# Mutating a nanobody against a Candolleomyces DRBM domain-containing protein

Target, a DRBM domain-containing protein from Candolleomyces (possibly one domain of it): MSDSTRDYIQMVHNQVAGSQWEHLPNRGSNLHAVRLLVNGVEQGRATATRRNTAKKIIAYAYLRGLGWVPRDEEMES

Starting nanobody (VHH): EVQLVESGGGTVQPGGSLRLSCEVSGTIVTTQLMGWDRQAPGKQRELVATISRGGSTDYADSVKGRFAISRDKDKNTVYLEMNNLKPEDTAVYYCDVKYRHRDILVTLSSWGQGTQVTVSS

Predicted starting complex, target first:
């Protein structure tokens, strides 16, 4: 329905050792820029009108790429 | 870990052509978008072209009709054919894995060194 039943941001926090979120400068824009680091290595970045939306999508893409979560129709529509 | 290797850059005269290649190693690229971005000195990184696993393409207005993105469906390799090159196309070109959700484009594993394209008159 509106949201997935999974909290991908929390899953990264709980299950991915060394994970860290970094907010990036995006001056001259109303969009928020965020990246995910794992042990200092960037795994993904995005810009979005809402910071948590960017984080959720990065987290899903990362976990999906590891095969740790099933395909989520809401995240892939 | 996902690794990206861009190649095919060089220096050409206006009106010239180049073909860029991107080899991607890793498991996730077959289900996602791949694309090319570019960054000229002093400018923000901008989207150039994307291609989906199914072959659907999209282009920035500034390159539409001149550039063609393609992929080898059996390999994680993406190409960018650049024709009728102009001085404003001068930039470092990066390929990357992308994930689109609605109007948000996520760039994954964009850690390549890029390949320099210089169009000089």
């Amino acid at each position: 329905m509106s949201d997935s039943t999974r909290d991908y941001i929390q899953m990264v926090h709980n299950q991915v050792a060394g994970s860290q979120w970094e907010h990036l400068p995006n001056r001259g824009s109303n969009l928020h820029a965020v990246r995910l680091l794992v042990n200092g290595v960037e795994q993904g970045r995005a810009t979005a009108t809402r910071r948590n939306t960017a984080k959720k999508i990065i987290a899903y893409a990362y976990l999906r790429g590891l095969g740790w979560v099933p395909r989520d129709e809401e995240m892939e529509s | 870990e996902v690794q990206l290797v861009e190649s095919g850059g060089g220096t050409v005269q206006p009106g010239g052509s180049l073909r860029l290649s991107c080899e991607v190693s890793g498991t996730i690229v077959t289900t996602q978008l791949m694309g090319w971005d570019r960054q000229a000195p002093g400018k923000q990184r901008e989207l150039v072209a994307t291609i989906s696993r199914g072959g659907s393409t999209d282009y920035a207005d500034s390159v539409k009709g001149r550039f063609a993105i393609s992929r080898d469906k059996d390999k994680n390799t993406v190409y960018l054919e650049m024709n009728n090159l102009k001085p404003e196309d001068t930039a470092v070109y990066y390929c990357d894995v992308k994930y689109r959700h609605r109007d948000i484009l996520v760039t994954l594993s964009s850690w390549g060194q890029g390949t320099q394209v210089t169009v000089s008159s």

The site on the target combined a strand (E42 to A48), a helix face (T53 to L66) and the C-terminal residues around M75 and E76. The nanobody's CDR3 made most of the starting contacts, setting Y99, H101, I104, V106 and L108 against the helix while the backbone of T107 paired with the strand. Numbering is sequential along each chain, not by an antibody scheme.

All structures and outcomes here were predicted by a model, and none was measured. Each mutant was made from the current lead, meaning the best nanobody up to that point.

1. Y99T/L105F changed two CDR3 residues. Y99 had rested against target I57, Y60, A61 and E76 and hydrogen-bonded to the M75 backbone, while the binder's L105 only grazed target A46. The mutant came out behind in the prediction and could not be placed reliably. Threonine may have been too small to replace the ring, though either mutation could have been responsible.

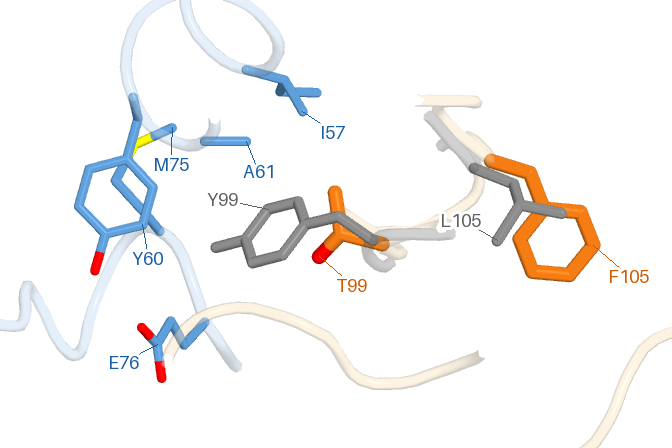
Y99T/L105F with target I57, Y60, A61, M75 and E76, showing old side chains in gray, new ones in orange and target residues in blue. Each close-up shows one of several predicted models, with close polar atoms joined by dashes; the text counts only contacts that most of the models share.

2. In T107V/S109N, the threonine had shared a backbone hydrogen bond with target R45, and the serine had brushed target Q43. The pair was expected to hurt, and no dependable pose emerged. Valine can make the same backbone bond, so the old contacts did not explain the result.

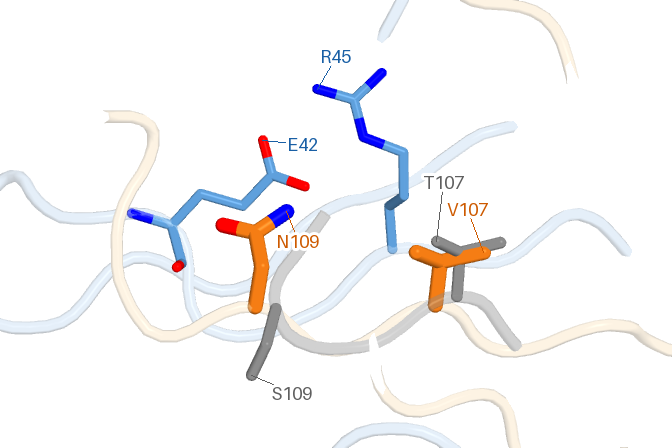
T107V/S109N beside target E42 and R45.

3. I104L/S109K replaced an isoleucine nestled among target A48, T53 and I57, along with the serine near target Q43. It fell behind the starting design in the prediction, with its placement uncertain. Leucine branches differently and may have fitted less well, but the lysine's effect could not be separated.

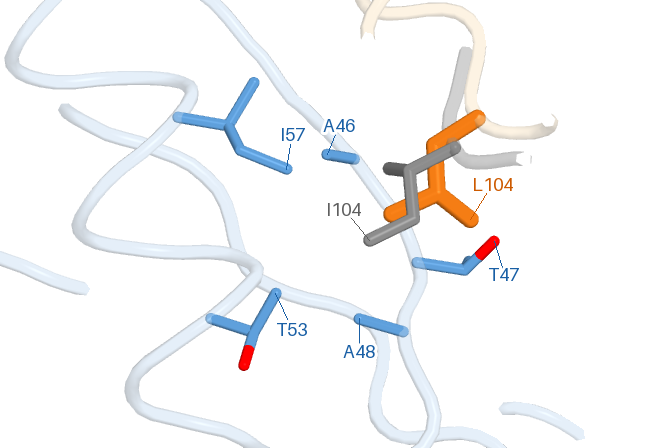
I104L with target A46, T47, A48, T53 and I57.

4. I104F/L105W put aromatic rings where the binder had met target A48, T53 and I57 and skimmed A46. This was expected to hurt, so the starting design remained the current lead. The model found no convincing arrangement, possibly because the rings were too bulky for this spot.

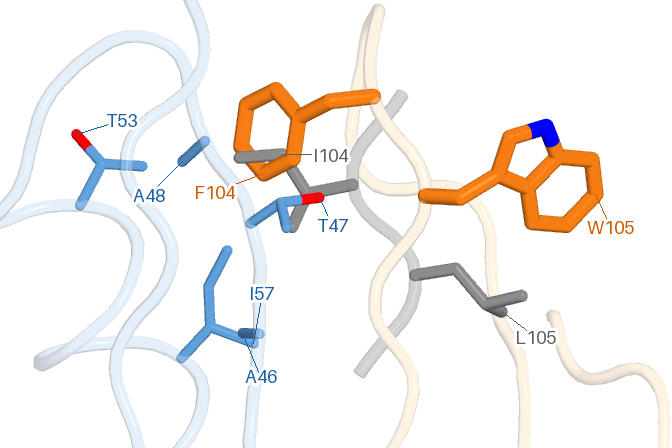
I104F/L105W near target A46, T47, A48, T53 and I57.

5. Y99F/S109R removed the hydroxyl from the tyrosine that lay on the target helix and bonded to the M75 backbone, and lengthened the residue beside target Q43. The mutant came out ahead in the prediction and became the current lead. F99 kept target I57, Y60, A61 and E76 but lost the hydrogen bond, and the binder's L108 eased off target A61. R109 lay along target V41, E42 and Q43, bonding to Q43 both backbone to backbone and through a further hydrogen bond. Firmer strand pairing was a plausible reason, although neither mutation was tested alone.

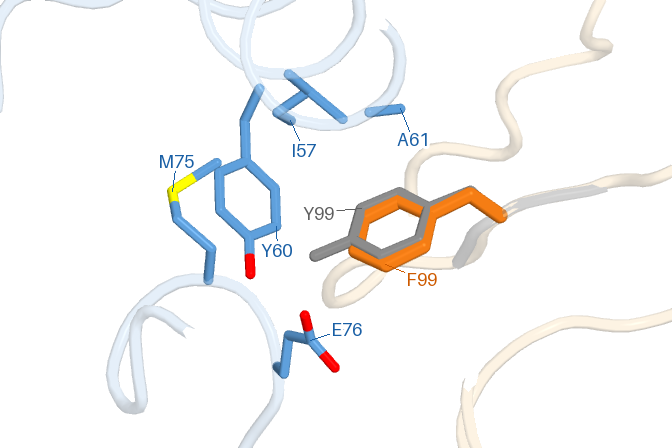
Y99F with target I57, Y60, A61, M75 and E76.

6. I104Y/L105D exchanged the isoleucine touching target A48 and I57 and the leucine at the fringe of target R45 and A46. The prediction put it far behind, without a trustworthy pose. Aspartate might have seemed a partner for target R45, but any such benefit was perhaps outweighed by tyrosine's bulk.

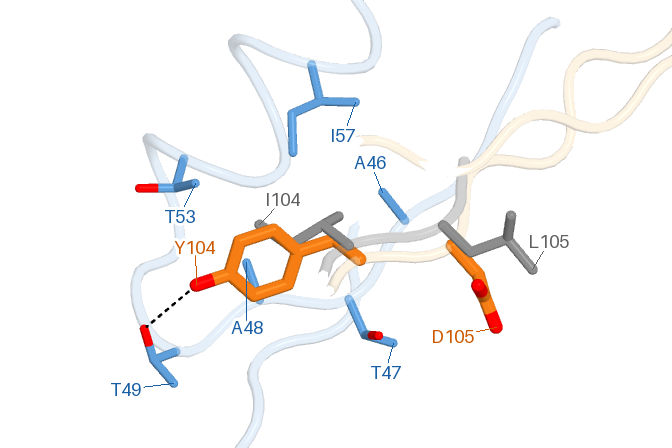
I104Y/L105D beside target A46 to T49, T53 and I57.

7. V29S/L108D made two lightly engaged residues polar: V29 in CDR1 had grazed target R64, and L108 in CDR3 had grazed target Q43, G44 and A61. It was expected to hurt badly, and the complex was left unresolved. Burying a charge near target A61 could have been costly, as could losing the valine.

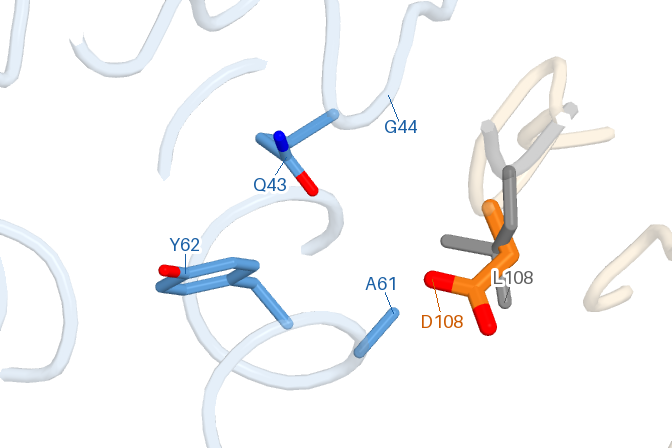
L108D with target Q43, G44, A61 and Y62.

8. F99L/L105K swapped out the ring covering target I57, Y60, A61 and E76, plus the leucine bordering target R45 and A46. This mutant trailed far behind in the prediction and had no reliable placement. Together with mutant 1, it suggested that position 99 needed an aromatic ring, although both also altered L105.

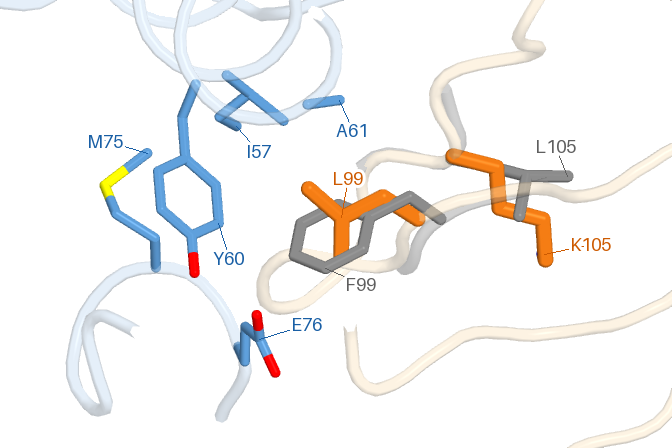
F99L/L105K with target I57, Y60, A61, M75 and E76.

9. I104N/L105F introduced an amide at the contact with target A48 and I57, and a ring at the faint contact with R45 and A46. The combination was expected to hurt greatly. No clear pose was available, but asparagine was probably a poor match for that nonpolar patch.

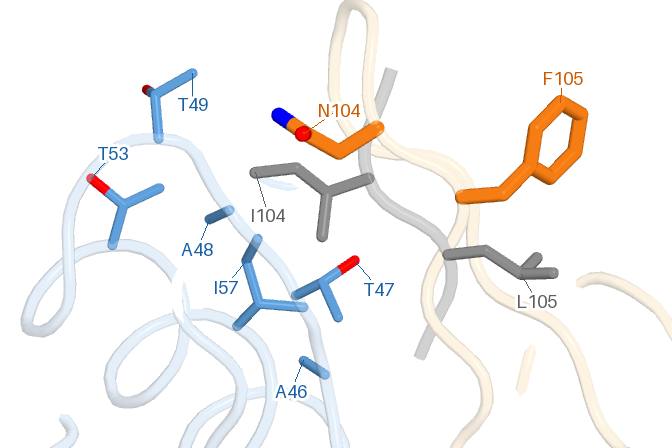
I104N/L105F near target A46 to T49, T53 and I57.

10. T30I/Q32Y altered two CDR1 residues that had no consistent contact with the target. It came out ahead in the prediction, and both mutations were carried forward. I30 settled against target Y60, A61 and R64, while the binder's Y32 stayed unengaged. Between them, T31 gained hydrogen bonds to target E76, including one involving backbone. The benefit seemed to come from drawing CDR1 further into the interface.

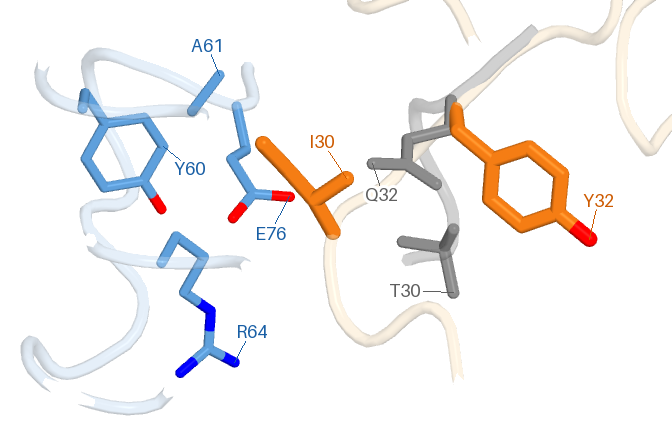
T30I/Q32Y with target Y60, A61, R64 and E76, the old binder laid onto the new pose.

11. I30S put a small polar residue in place of the isoleucine now touching target Y60, A61 and R64. This single mutation was expected to help, giving the next current lead. S30 made no lasting contact, and T31 lost a hydrogen bond to target R71 and its backbone bond with E76. However, the binder's Y32 now leaned on target A61 and R64 and bonded to the A61 backbone. The smaller residue may have freed that surface for the ring.

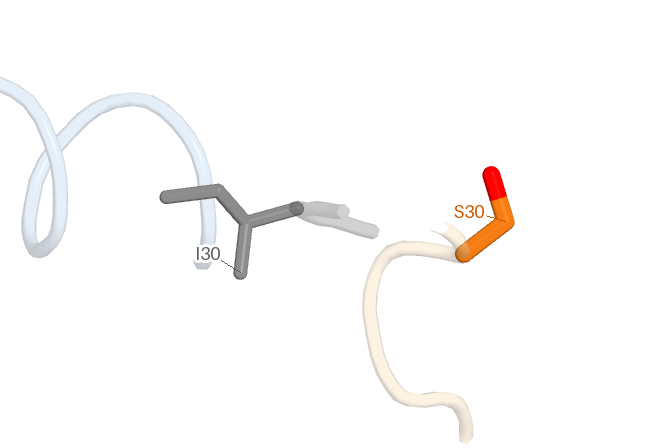
I30S, with the old binder laid onto the new pose and no target residue close enough to draw.

12. L108I shifted the branch point of a side chain resting on target A61. The mutant landed far behind in the prediction. I108 still reached A61, but the binder's Y32 lost its packing against target A61 and R64. Since both loops converged on that alanine, a shape change in one may have disturbed the other.

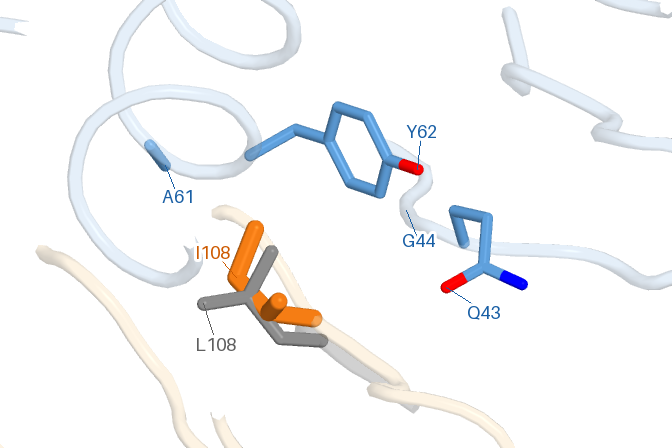
L108I beside target Q43, G44, A61 and Y62.

13. T31Q lengthened the residue hydrogen-bonded to target E76. It was expected to hurt considerably. Q31 touched E76 and bonded to its backbone, yet neighboring Y32 stopped packing against target A61 and R64. Accommodating the longer side chain may have displaced the ring.

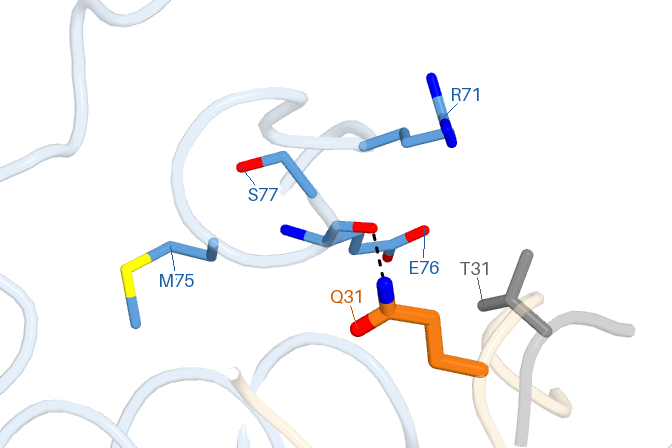
T31Q with target R71, M75, E76 and S77.

14. T107E/R109N changed the residues whose backbones paired with target R45 and Q43, respectively. In the prediction it came out far behind. Both pairings survived, and N109 also contacted target E42 and Q43 and bonded to the E42 backbone. The cost may have lain in CDR1, where T31 lost its bond to target E76 and Y32 lost its hold on target A61.

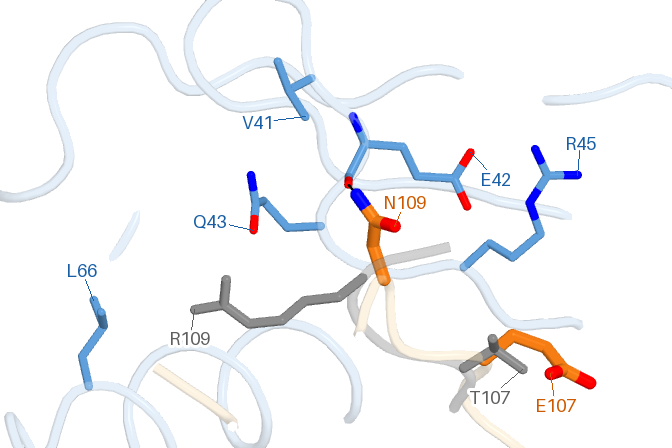
T107E/R109N with target V41, E42, Q43, R45 and L66.

15. I104T/L105N placed polar residues where the binder had pressed on target A48 and I57 and brushed R45 and A46. The pair was expected to hurt severely, and the model could not settle on a pose. Threonine kept isoleucine's branching but presumably offered too little nonpolar surface, with the asparagine's share unknown.

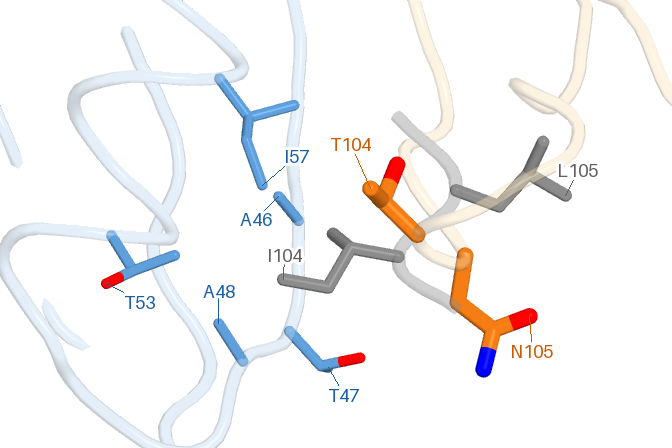
I104T/L105N near target A46, T47, A48, T53 and I57.

16. L108Y enlarged the leucine sitting on target A61. The prediction left it far behind the current lead. Y108 kept A61 and added target Y62, so the contacts alone did not account for the drop.

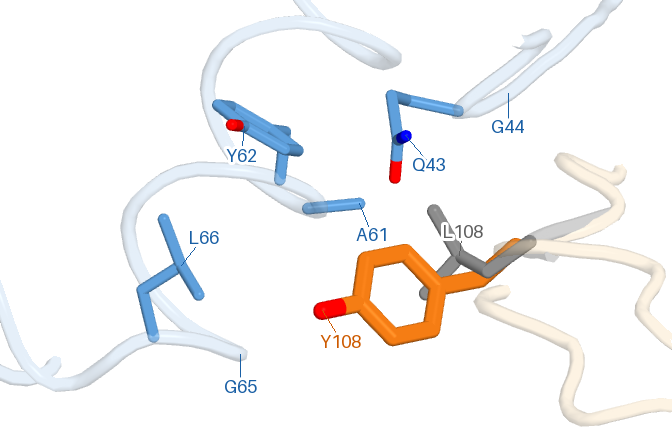
L108Y with target Q43, G44, A61, Y62, G65 and L66.

17. In Y32F/R102H, the tyrosine had lain against target A61 and R64 and bonded to the A61 backbone, while the arginine had no stable partner. The mutant came out ahead in the prediction and took over as the current lead. F32 gave up the bond but spread across target A61, R64 and G65. H102 lightly touched target M1 and S77, and the binder's V106 gained target A61. A plain ring may have sat better on the helix, though the histidine could also have contributed.

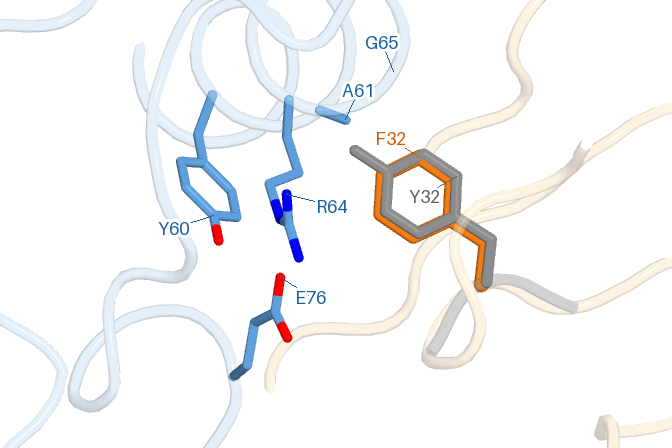
Y32F beside target Y60, A61, R64, G65 and E76.

18. V29I/T31R enlarged the valine against target R64 and the threonine that touched and hydrogen-bonded to target E76. This was expected to hurt substantially. Neither new residue held a contact, and V106 slipped off target A61. Arginine formed no steady salt bridge to target E76, perhaps because this part of CDR1 had little room for larger residues.

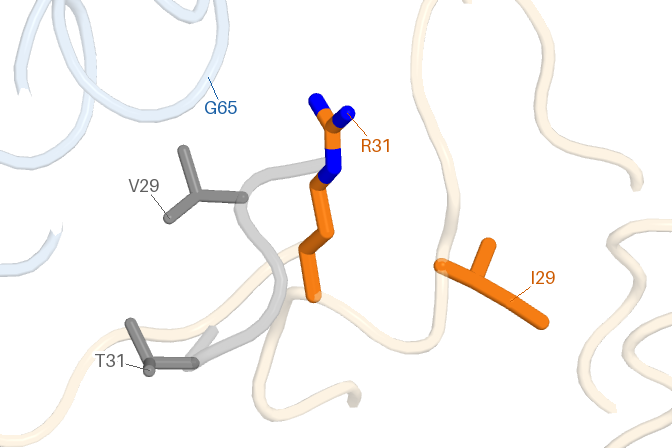
V29I/T31R with target G65, the old binder laid onto the new pose.

19. L108R/R109Y replaced the leucine on target A61 and the arginine that lay along target E42 and Q43 and paired with the Q43 backbone. It came out far behind in the prediction. R108 met target Y62 instead of A61, and Y109 kept only target E42. Losing either the nonpolar contact or the strand pairing could have explained the result.

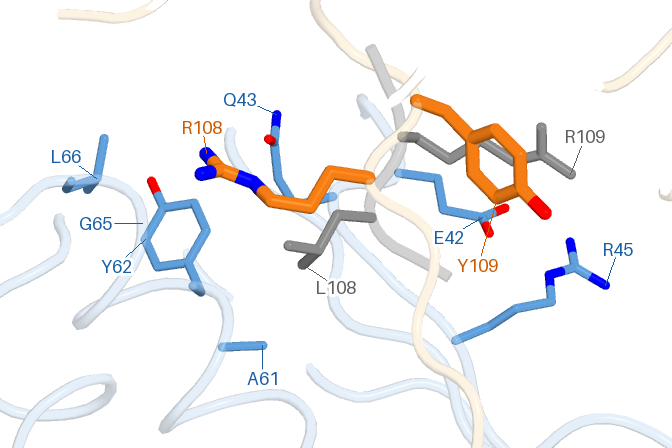
L108R/R109Y with target E42, Q43, R45, A61, Y62, G65 and L66.

The best design overall was mutant 17, which carried T30S/Q32F/Y99F/R102H/S109R relative to the start. It came out far ahead of the starting nanobody in the prediction, with a confidently modelled interface.

Final sequence: EVQLVESGGGTVQPGGSLRLSCEVSGTIVSTFLMGWDRQAPGKQRELVATISRGGSTDYADSVKGRFAISRDKDKNTVYLEMNNLKPEDTAVYYCDVKFRHHDILVTLRSWGQGTQVTVSS

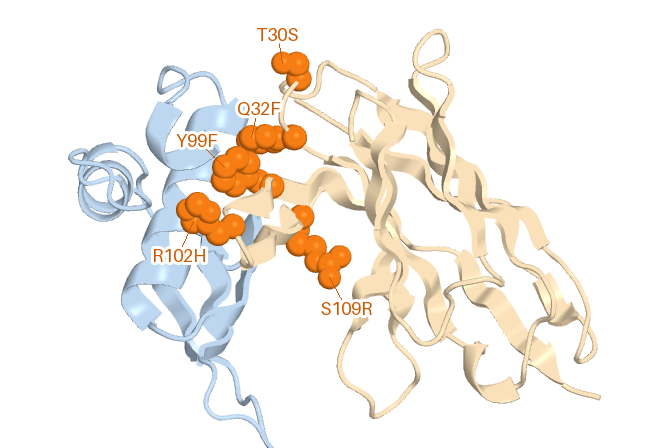
The whole final complex, with the target pale blue, the binder pale orange and side chains that differ from the start as orange spheres.

Against this target, the predictions favored nonpolar cover for the helix together with backbone pairing along the strand. Aromatic rings supplied much of the cover: binder F99 over target I57, Y60, A61 and E76, and binder F32 over target A61, R64 and G65. The binder's aliphatic I104, V106 and L108 filled in around target A48, I57, I58 and A61. Its T107 and R109 paired with the backbone of target R45 and Q43, and its H101 bonded to that of target M75, although H101 and V106 were never varied. In CDR1, the preferred arrangement was valine at 29 against target R64, a small residue at 30 and threonine at 31 bonded to target E76.

The predictions disfavored replacing binder L108, even with isoleucine, and lengthening T31. Mutants that lost the ring at 99 or changed I104, L105 or T107 also fell behind, though always with a second mutation present. An added contact or hydrogen bond was no guarantee of a predicted gain, particularly when the ring at binder position 32 lost its seat on the target helix.